Side-chain swaps in a minibinder designed against a cupin

The target was a cupin from Cellulomonadaceae.

Target sequence: MRIFRLPQHTIDRFGSSGVDMTLLPFVEHSERTHVNVARLGAGGTLGEHPATAPQVFALVAGEAVVSSGTGAEQVRLALRSGEAVVWERGEVHQTWATTDVVAVVIEAGVTGGDAALGLAAPFEEVTDLAERR

Starting binder sequence: GESVKDKEIEDIARDVTQDVELVVEKNEDGTETLTYYGLDKDLAQQVSSEVILGLVGKGYNINAQVFYDKEKKTLELIIEILN

Co-folded model of the target and the binder:
């Protein structure tokens, strides 16, 4: 699994100031992309299962722990608000809410890996994962 | 319109950076569908981010789809508000 920072930009519409909007990943080459909302209370979980398609879990509020793999090979990483995790087709994964969580879940019927999810600039990969374990 | 919810949804749906073709439909089951037409890649990303996050921020639950119209060579964004 790979973690990306979601870009934010300031909105000044309707006399607003100091309002930041999160940019969601877009999948360019999917025949159809599905987007859903997940809302979890603190201590809740989205149970372990394989991704049926490449999946982005974009955390818009709260803090979570996300996993990849099973048993002794399982890796767990902290996911912070304003970040997304990407799981590939067939990747077994789970999410635990540390706080109340709001997430946008994006699933793409695409061929290929990360390029099919469109997670290039301005979405930057978080490569220093040591502090998230 | 007499629904505060319908006006809130329409305000979010039309508060986009650029004029885009939008069709708003109230379905028989009480759900509402927003369909944006004629999008290029950058506009589809921008509109979907603004509208989906605006709706989510107001507490709505949504299902959305993005697909490519092969005849027009444009993207369509379809958002269904479930509550």
């Amino acid at each position: 699994m790979r973690i990306f920072r979601l870009p934010q930009h300031t909105i000044d519409r309707f006399g607003s100031s100091g309002v930041d909007m999160t940019l969601l990943p877009f999948v360019e080459h999917s025949e159809r992309t599905h987007v859903n909302v997940a809302r979890l209370g603190a201590g809740g979980t989205l149970g372990e299962h394989p991704a049926t398609a490449p999946q982005v879990f974009a955390l818009v509020a709260g803090e979570a722990v996300v996993s990849s793999g099973t048993g002794a090979e399982q890796v767990r990483l902290a996911l912070r608000s304003g970040e997304a995790v990407v799981w590939e087709r067939g990747e077994v994964h789970q999410t635990w809410a540390t706080t109340d969580v709001v997430a946008v879940v994006i699933e793409a019927g695409v061929t290929g890996g990360d390029a099919a999810l469109g997670l290039a600039a301005p979405f930057e990969e978080v490569t220093d994962l040591a502090e998230r374990r | 319109g007499e629904s505060v919810k319908d006006k809130e949804i329409e305000d979010i749906a039309r508060d986009v950076t650029q004029d885009v073709e939008l069709v708003v439909e109230k379905n028989e089951d009480g759900t509402e569908t927003l369909t944006y037409y004629g999008l290029d890649k950058d506009l589809a990303q921008q509109v979907s981010s603004e509208v989906i996050l605006g709706l989510v921020g107001k507490g709505y639950n949504i299902n959305a789809q993005v697909f490519y119209d092969k005849e027009k060579k444009t993207l369509e964004l379809i958002i269904e508000i479930l509550n």

None of these binders was made or assayed, and every structure and binding effect described here is a computational prediction.

Aspartate in place of Ala64, in the binder's third strand, was a large predicted loss for binding. The alanine had rested against target Val35 and shared a backbone hydrogen bond with it, whereas the variant could not be placed reliably on the target. A charge probably fitted poorly beside this nonpolar side chain. The starting binder remained the working design.

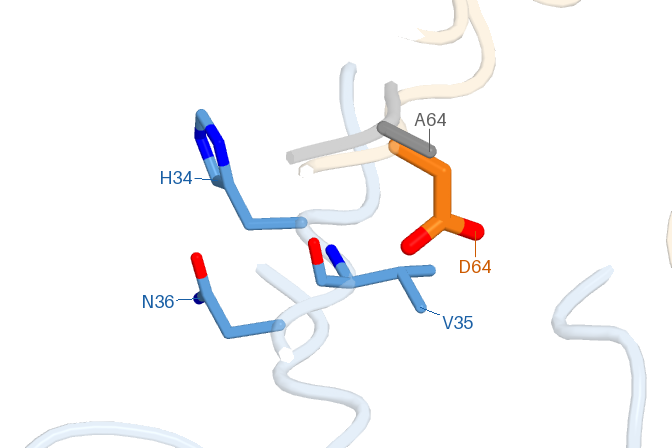
Aspartate in place of Ala64, laid onto the earlier pose near target His34, Val35 and Asn36, with the old side chain gray, the new one orange and target residues blue. Throughout, dashed lines are the polar contacts of just the one model drawn; a bond that most other predictions lack is treated as absent in the text.

With isoleucine in place of Gln45, in the binder's second helix, predicted binding went down. The glutamine had touched target Leu23, Phe26 and Phe123 and hydrogen-bonded to the backbone of Leu24. Isoleucine kept only the Phe26 contact, likely because it is shorter and has no polar tip. The swap was dropped.

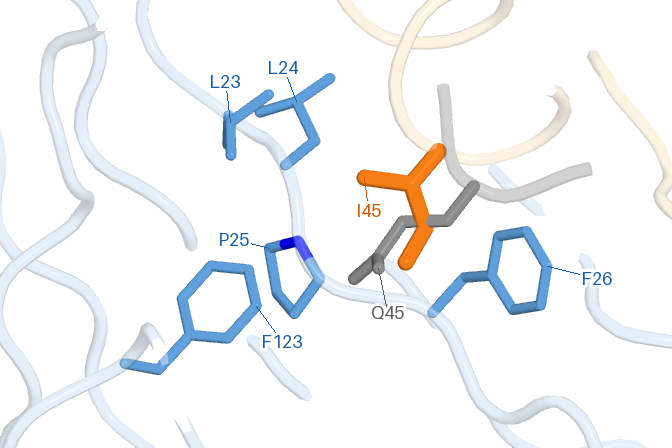
Isoleucine in place of Gln45, with target Leu23, Leu24, Phe26 and Phe123.

In the variant with serine in place of Gln65, in the third strand, the modelled interaction was greatly weakened. Glutamine had hydrogen-bonded to target Arg32 and lain against His34, while serine, apparently too short, held neither. The binder's Asp15 also lost its salt bridge to target Arg13. Gln65 was retained.

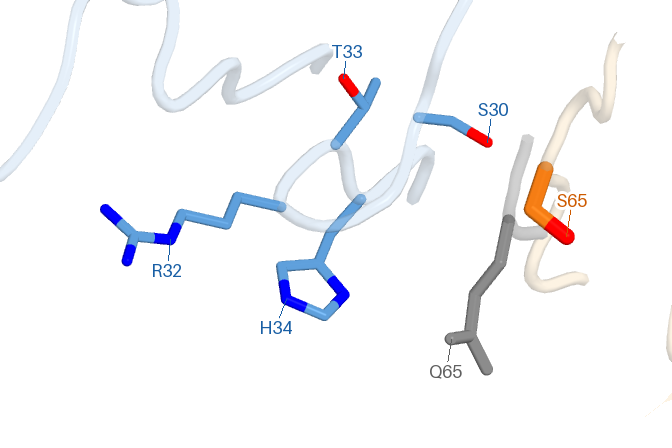
Serine in place of Gln65, with target Arg32, Thr33 and His34.

For the binder carrying tyrosine in place of Gln45, association was predicted to be strongly disfavored relative to the working design. No dependable bound arrangement emerged. Together with the isoleucine result, this suggested that the site suited a slender, flexible amide better than a branched or aromatic side chain. Gln45 stayed.

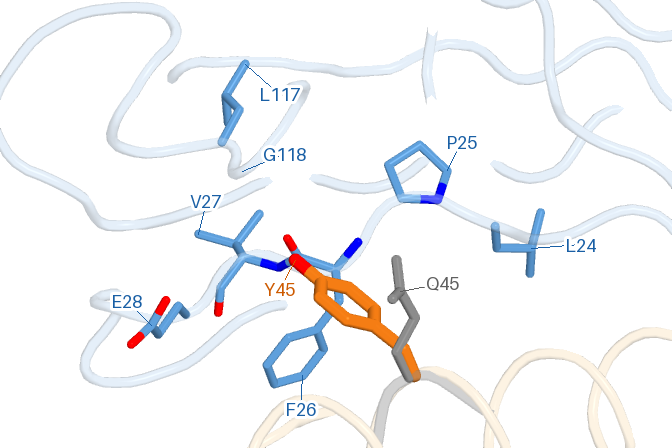
Tyrosine in place of Gln45, laid onto the earlier pose near target Leu24, Pro25, Phe26 and Val27.

Phenylalanine in place of Tyr36, in the second strand, was a computed loss for binding. Neither residue made lasting contact with the target, although hydrogen bonds from binder Asp15 to target Arg13 and from binder Gln65 to target Arg32 disappeared. The contacts did not explain how removing a distant hydroxyl did this. The swap was discarded.

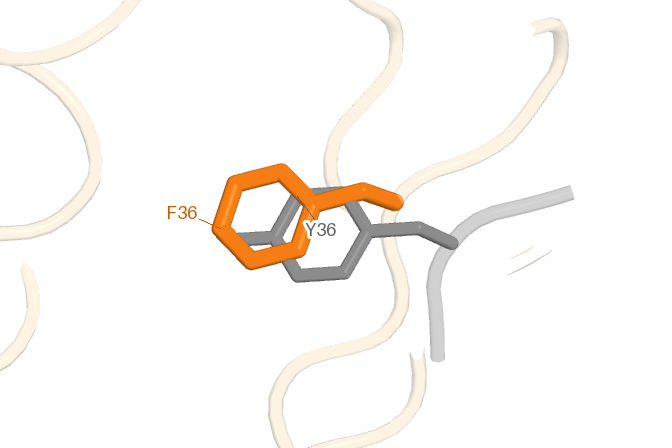
Phenylalanine in place of Tyr36, with no target residue close enough to draw.

When tryptophan stood in place of Ala64, predicted binding fell sharply. The alanine's fit against target Val35 gave way to a complex that could not be modelled with confidence. Since both aspartate and tryptophan fared badly, the paired backbones probably left room only for a small side chain. Alanine was kept.

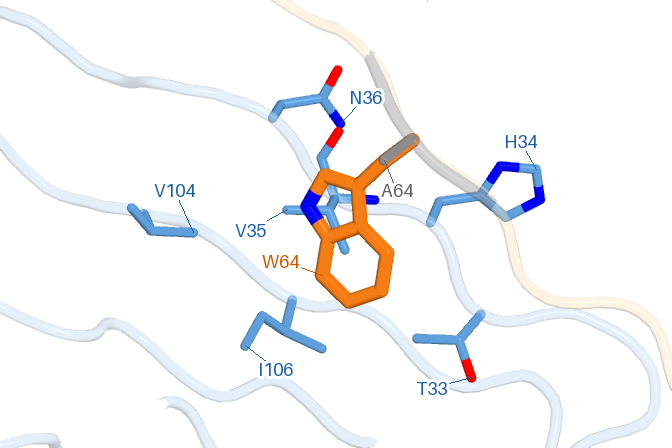
Tryptophan in place of Ala64, laid onto the earlier pose near target Val35, Val104 and Ile106.

In the variant with valine in place of Phe67, in the third strand, the predicted interaction was strengthened. Both residues leaned on target Arg32, and binder Ile52, Leu53 and Ala64 actually lost contacts with target Leu24, Met21 and Val35, respectively. The contacts therefore did not account for the gain, though valine's preference for strand geometry may have contributed. This variant became the working design.

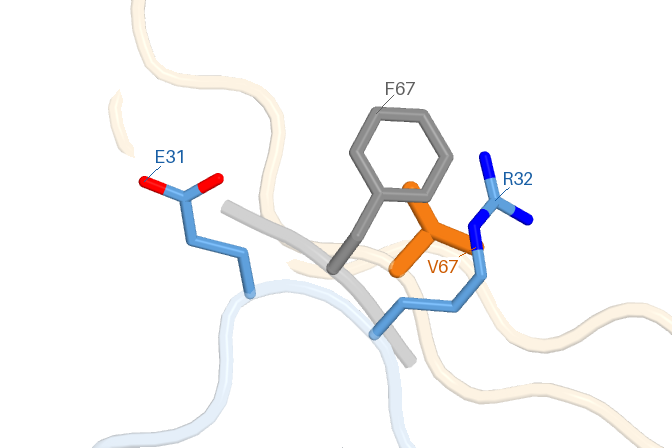
Valine in place of Phe67, with target Glu31 and Arg32.

With isoleucine in place of Val67, computed association was on par with the working design. The contact with target Arg32 persisted, consistent with either β-branched residue suiting this strand position. Valine was carried forward.

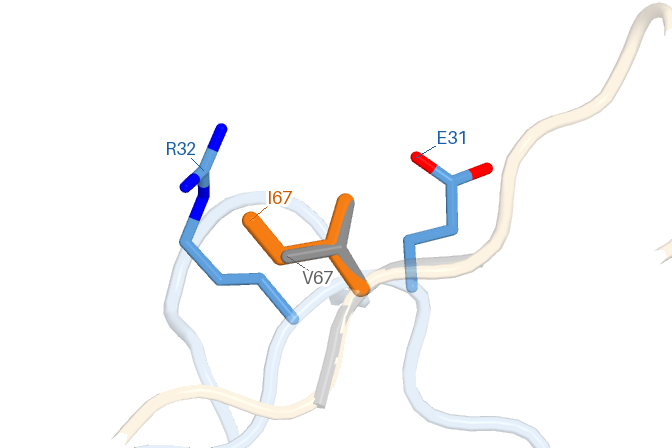
Isoleucine in place of Val67, with target Glu31 and Arg32.

Glutamine in place of Val16, in the first helix, was predicted to be binding-neutral. Valine had only grazed target Arg13, whereas glutamine reached Ile11, and binder Ile52 regained its contact with target Leu24. These additions brought no evident benefit, and the swap was not adopted.

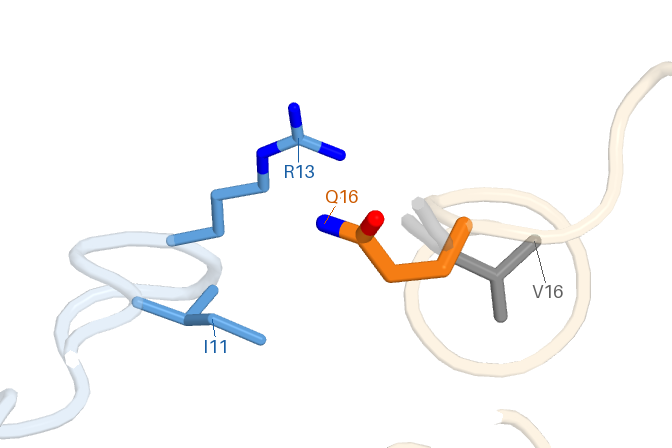
Glutamine in place of Val16, with target Ile11 and Arg13.

With glutamate in place of Gln18, in a binder loop, predicted binding stayed put. Neither side chain engaged the target consistently, which may be why the charge was tolerated. Elsewhere, binder Gln45 shifted its hydrogen bond from the backbone of target Leu24 to that of Phe26, and binder Lys70 left target Glu31. The working design was unchanged.

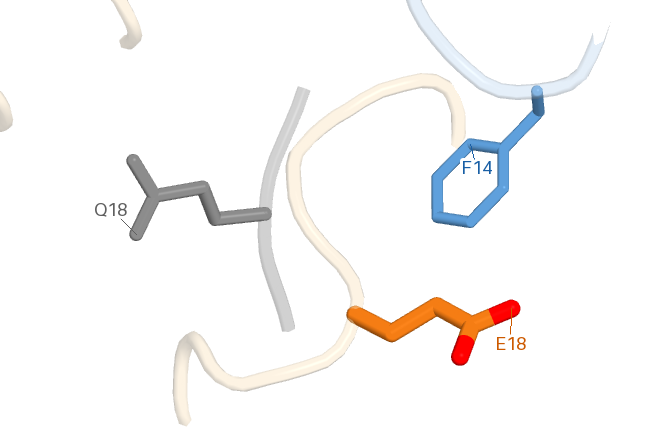
Glutamate in place of Gln18 near target Phe14, with the old binder laid onto the new pose.

In the variant with aspartate in place of Thr17, in the same loop, the modelled interaction was preserved. Like threonine, aspartate merely brushed target Arg13, and the opposite charges formed no salt bridge. Thr17 was left as it was.

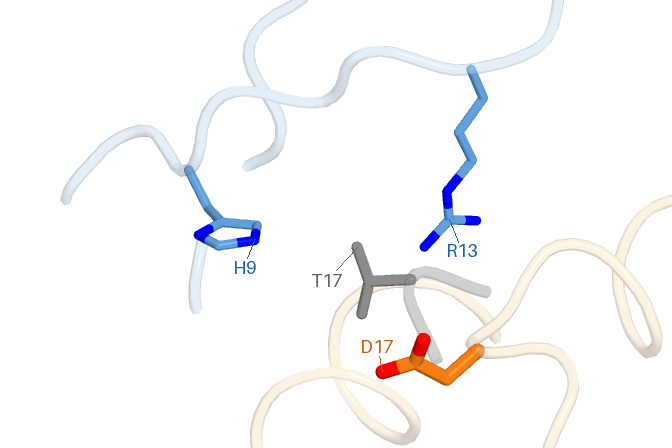
Aspartate in place of Thr17, with target His9 and Arg13.

For the binder carrying leucine in place of Ala44, in the second helix, predicted association was far less favorable than for the working design. Leucine touched target Phe26 as alanine had, but the neighboring binder Gln45 lost both its Phe26 contact and its hydrogen bond to the Leu24 backbone. The added bulk seemed to displace the glutamine, and contacts gained with target Met21 and Thr33 did not compensate. The swap was rejected.

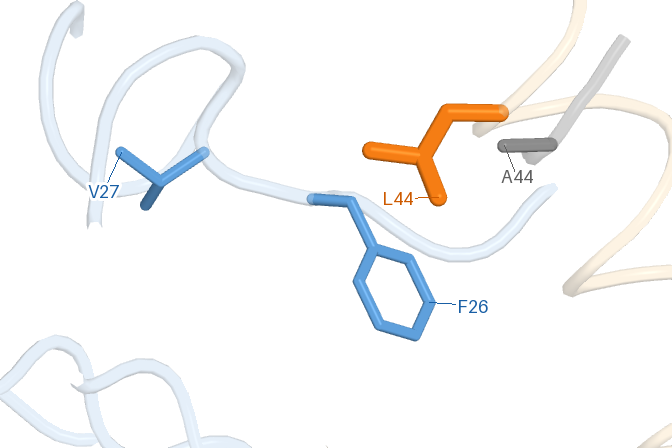
Leucine in place of Ala44, with target Phe26 and Val27.

Tryptophan in place of Val56, further along that helix, was a large loss for predicted binding. Valine had sat against target Val37, but the variant found no well-defined position on the target. The indole was presumably too large for that space, and Val56 remained.

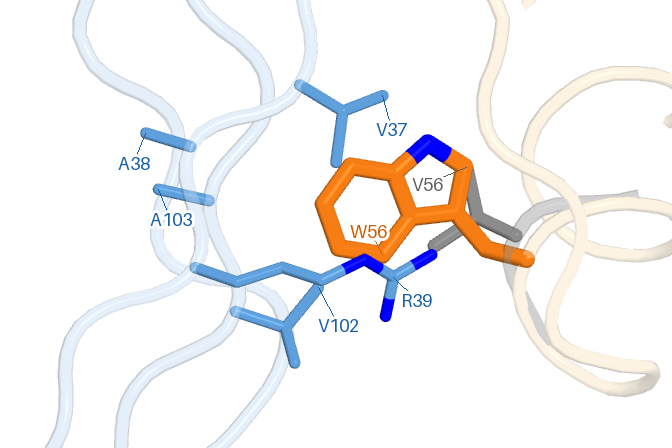
Tryptophan in place of Val56, laid onto the earlier pose near target Val37, Arg39 and Val102.

With asparagine in place of Ser49, also in the second helix, computed binding declined. Asparagine reproduced serine's contact with target Leu23 and its hydrogen bond to the Leu24 backbone, yet binder Ala44 lost touch with target Phe26. The larger side chain may have nudged the helix away. Serine was retained.

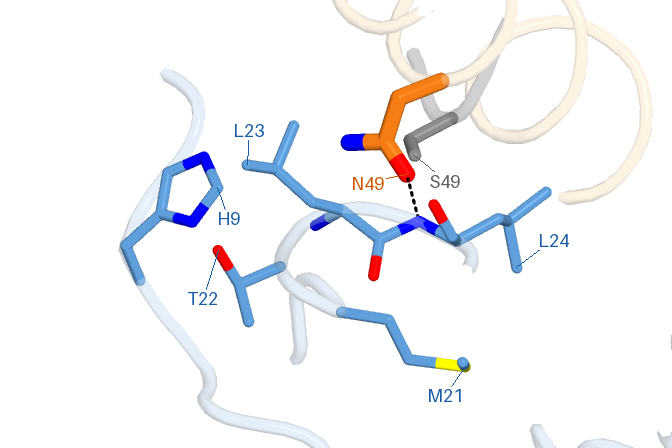
Asparagine in place of Ser49, with target Thr22, Leu23 and Leu24.

In the variant with isoleucine in place of Glu50, the next helical position, the predicted interaction grew stronger. Glutamate had formed a salt bridge with target Arg13, whereas isoleucine settled against Ile11 and Met21. Covering this nonpolar patch apparently outweighed the lost ion pair, even though binder Asp15 also gave up its salt bridge to Arg13 and binder Val56 and Ile62 lost contact with target Val37. The variant, now carrying Ile50 and Val67, became the working design.

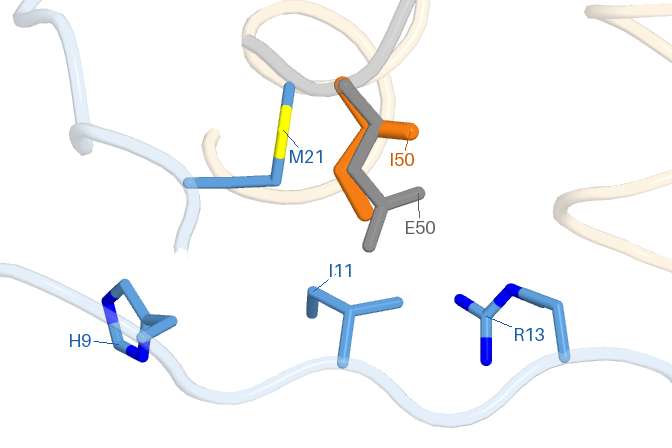
Isoleucine in place of Glu50, with target Ile11, Arg13 and Met21.

For the binder carrying tyrosine in place of Gln65, modelled association was about equal to that of the working design. The ring lay against target Arg32 and His34 without glutamine's hydrogen bond to Arg32, and binder Asn63 gained a hydrogen bond to His34. Set beside the serine result, this suggested that reaching these target residues mattered more than the particular bond. Gln65 was kept.

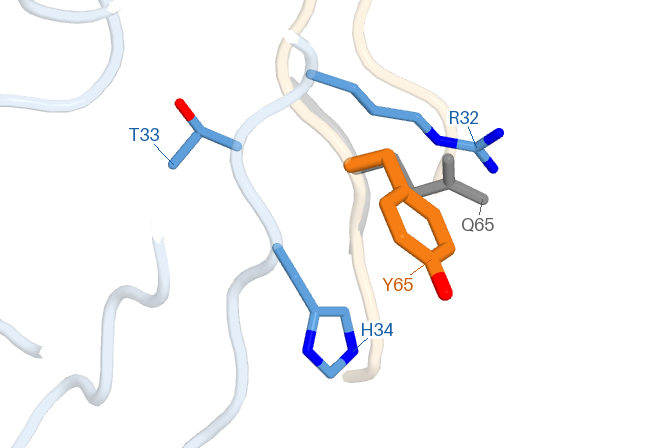
Tyrosine in place of Gln65, with target Arg32, Thr33 and His34.

Glycine in place of Ser49 was a predicted loss for binding. The contact with target Leu23 and the hydrogen bond to the Leu24 backbone vanished, leaving only a glancing approach to Leu24, and a new contact between binder Ile52 and target Val104 did not make up for them. With asparagine also unfavorable, the position appeared to need a side chain both small and able to hydrogen-bond. The swap was set aside.

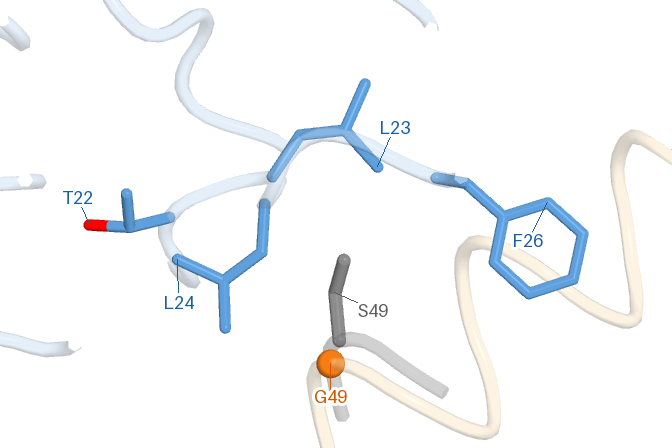
Glycine in place of Ser49, with target Leu23, Leu24 and Phe26.

The best design overall thus carried isoleucine in place of Glu50 and valine in place of Phe67. Its interface was modelled with confidence, and its predicted binding was far better than that of the starting binder.

Final binder sequence: GESVKDKEIEDIARDVTQDVELVVEKNEDGTETLTYYGLDKDLAQQVSSIVILGLVGKGYNINAQVVYDKEKKTLELIIEILN

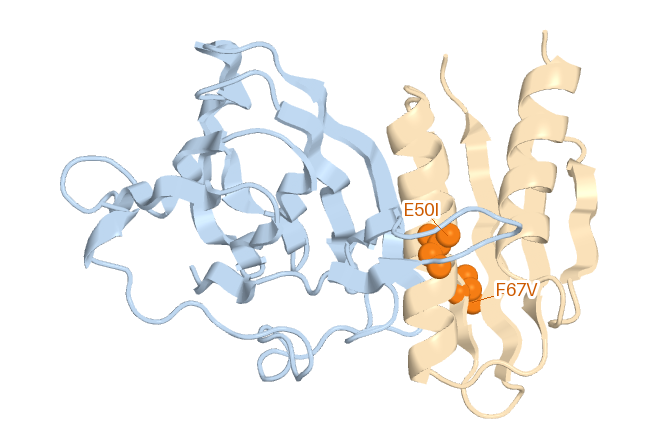
The whole final complex, with the target pale blue, the binder pale orange and the side chains that differ from the start shown as orange spheres.

The predictions favored a binder that met this target with a strand and a helix. In the strand, binder Ala64, Val66 and Tyr68 paired through their backbones with target Val35, Thr33 and Glu31. This segment did best with a small residue at position 64, a side chain at 65 long enough to reach target Arg32 and His34, and a β-branched residue at 67. Along the helix, binder Gln45 and Ser49 offered hydrogen bonds to the backbone of the target loop spanning Leu23 to Val27, while a hydrophobic residue at 50 covered target Ile11 and Met21. Binder Ile52 and Leu53 added nonpolar contacts, and Val56, Tyr60 and Asn61 hydrogen-bonded to target Arg39, although of these only Val56 was varied.

The predictions argued against extra bulk at binder positions 44, 56 and 64, aspartate at 64, isoleucine or tyrosine at 45, asparagine or glycine at 49, a short side chain at 65, and removal of the Tyr36 hydroxyl. The polar swaps tried at positions 16 to 18 made little difference to predicted binding.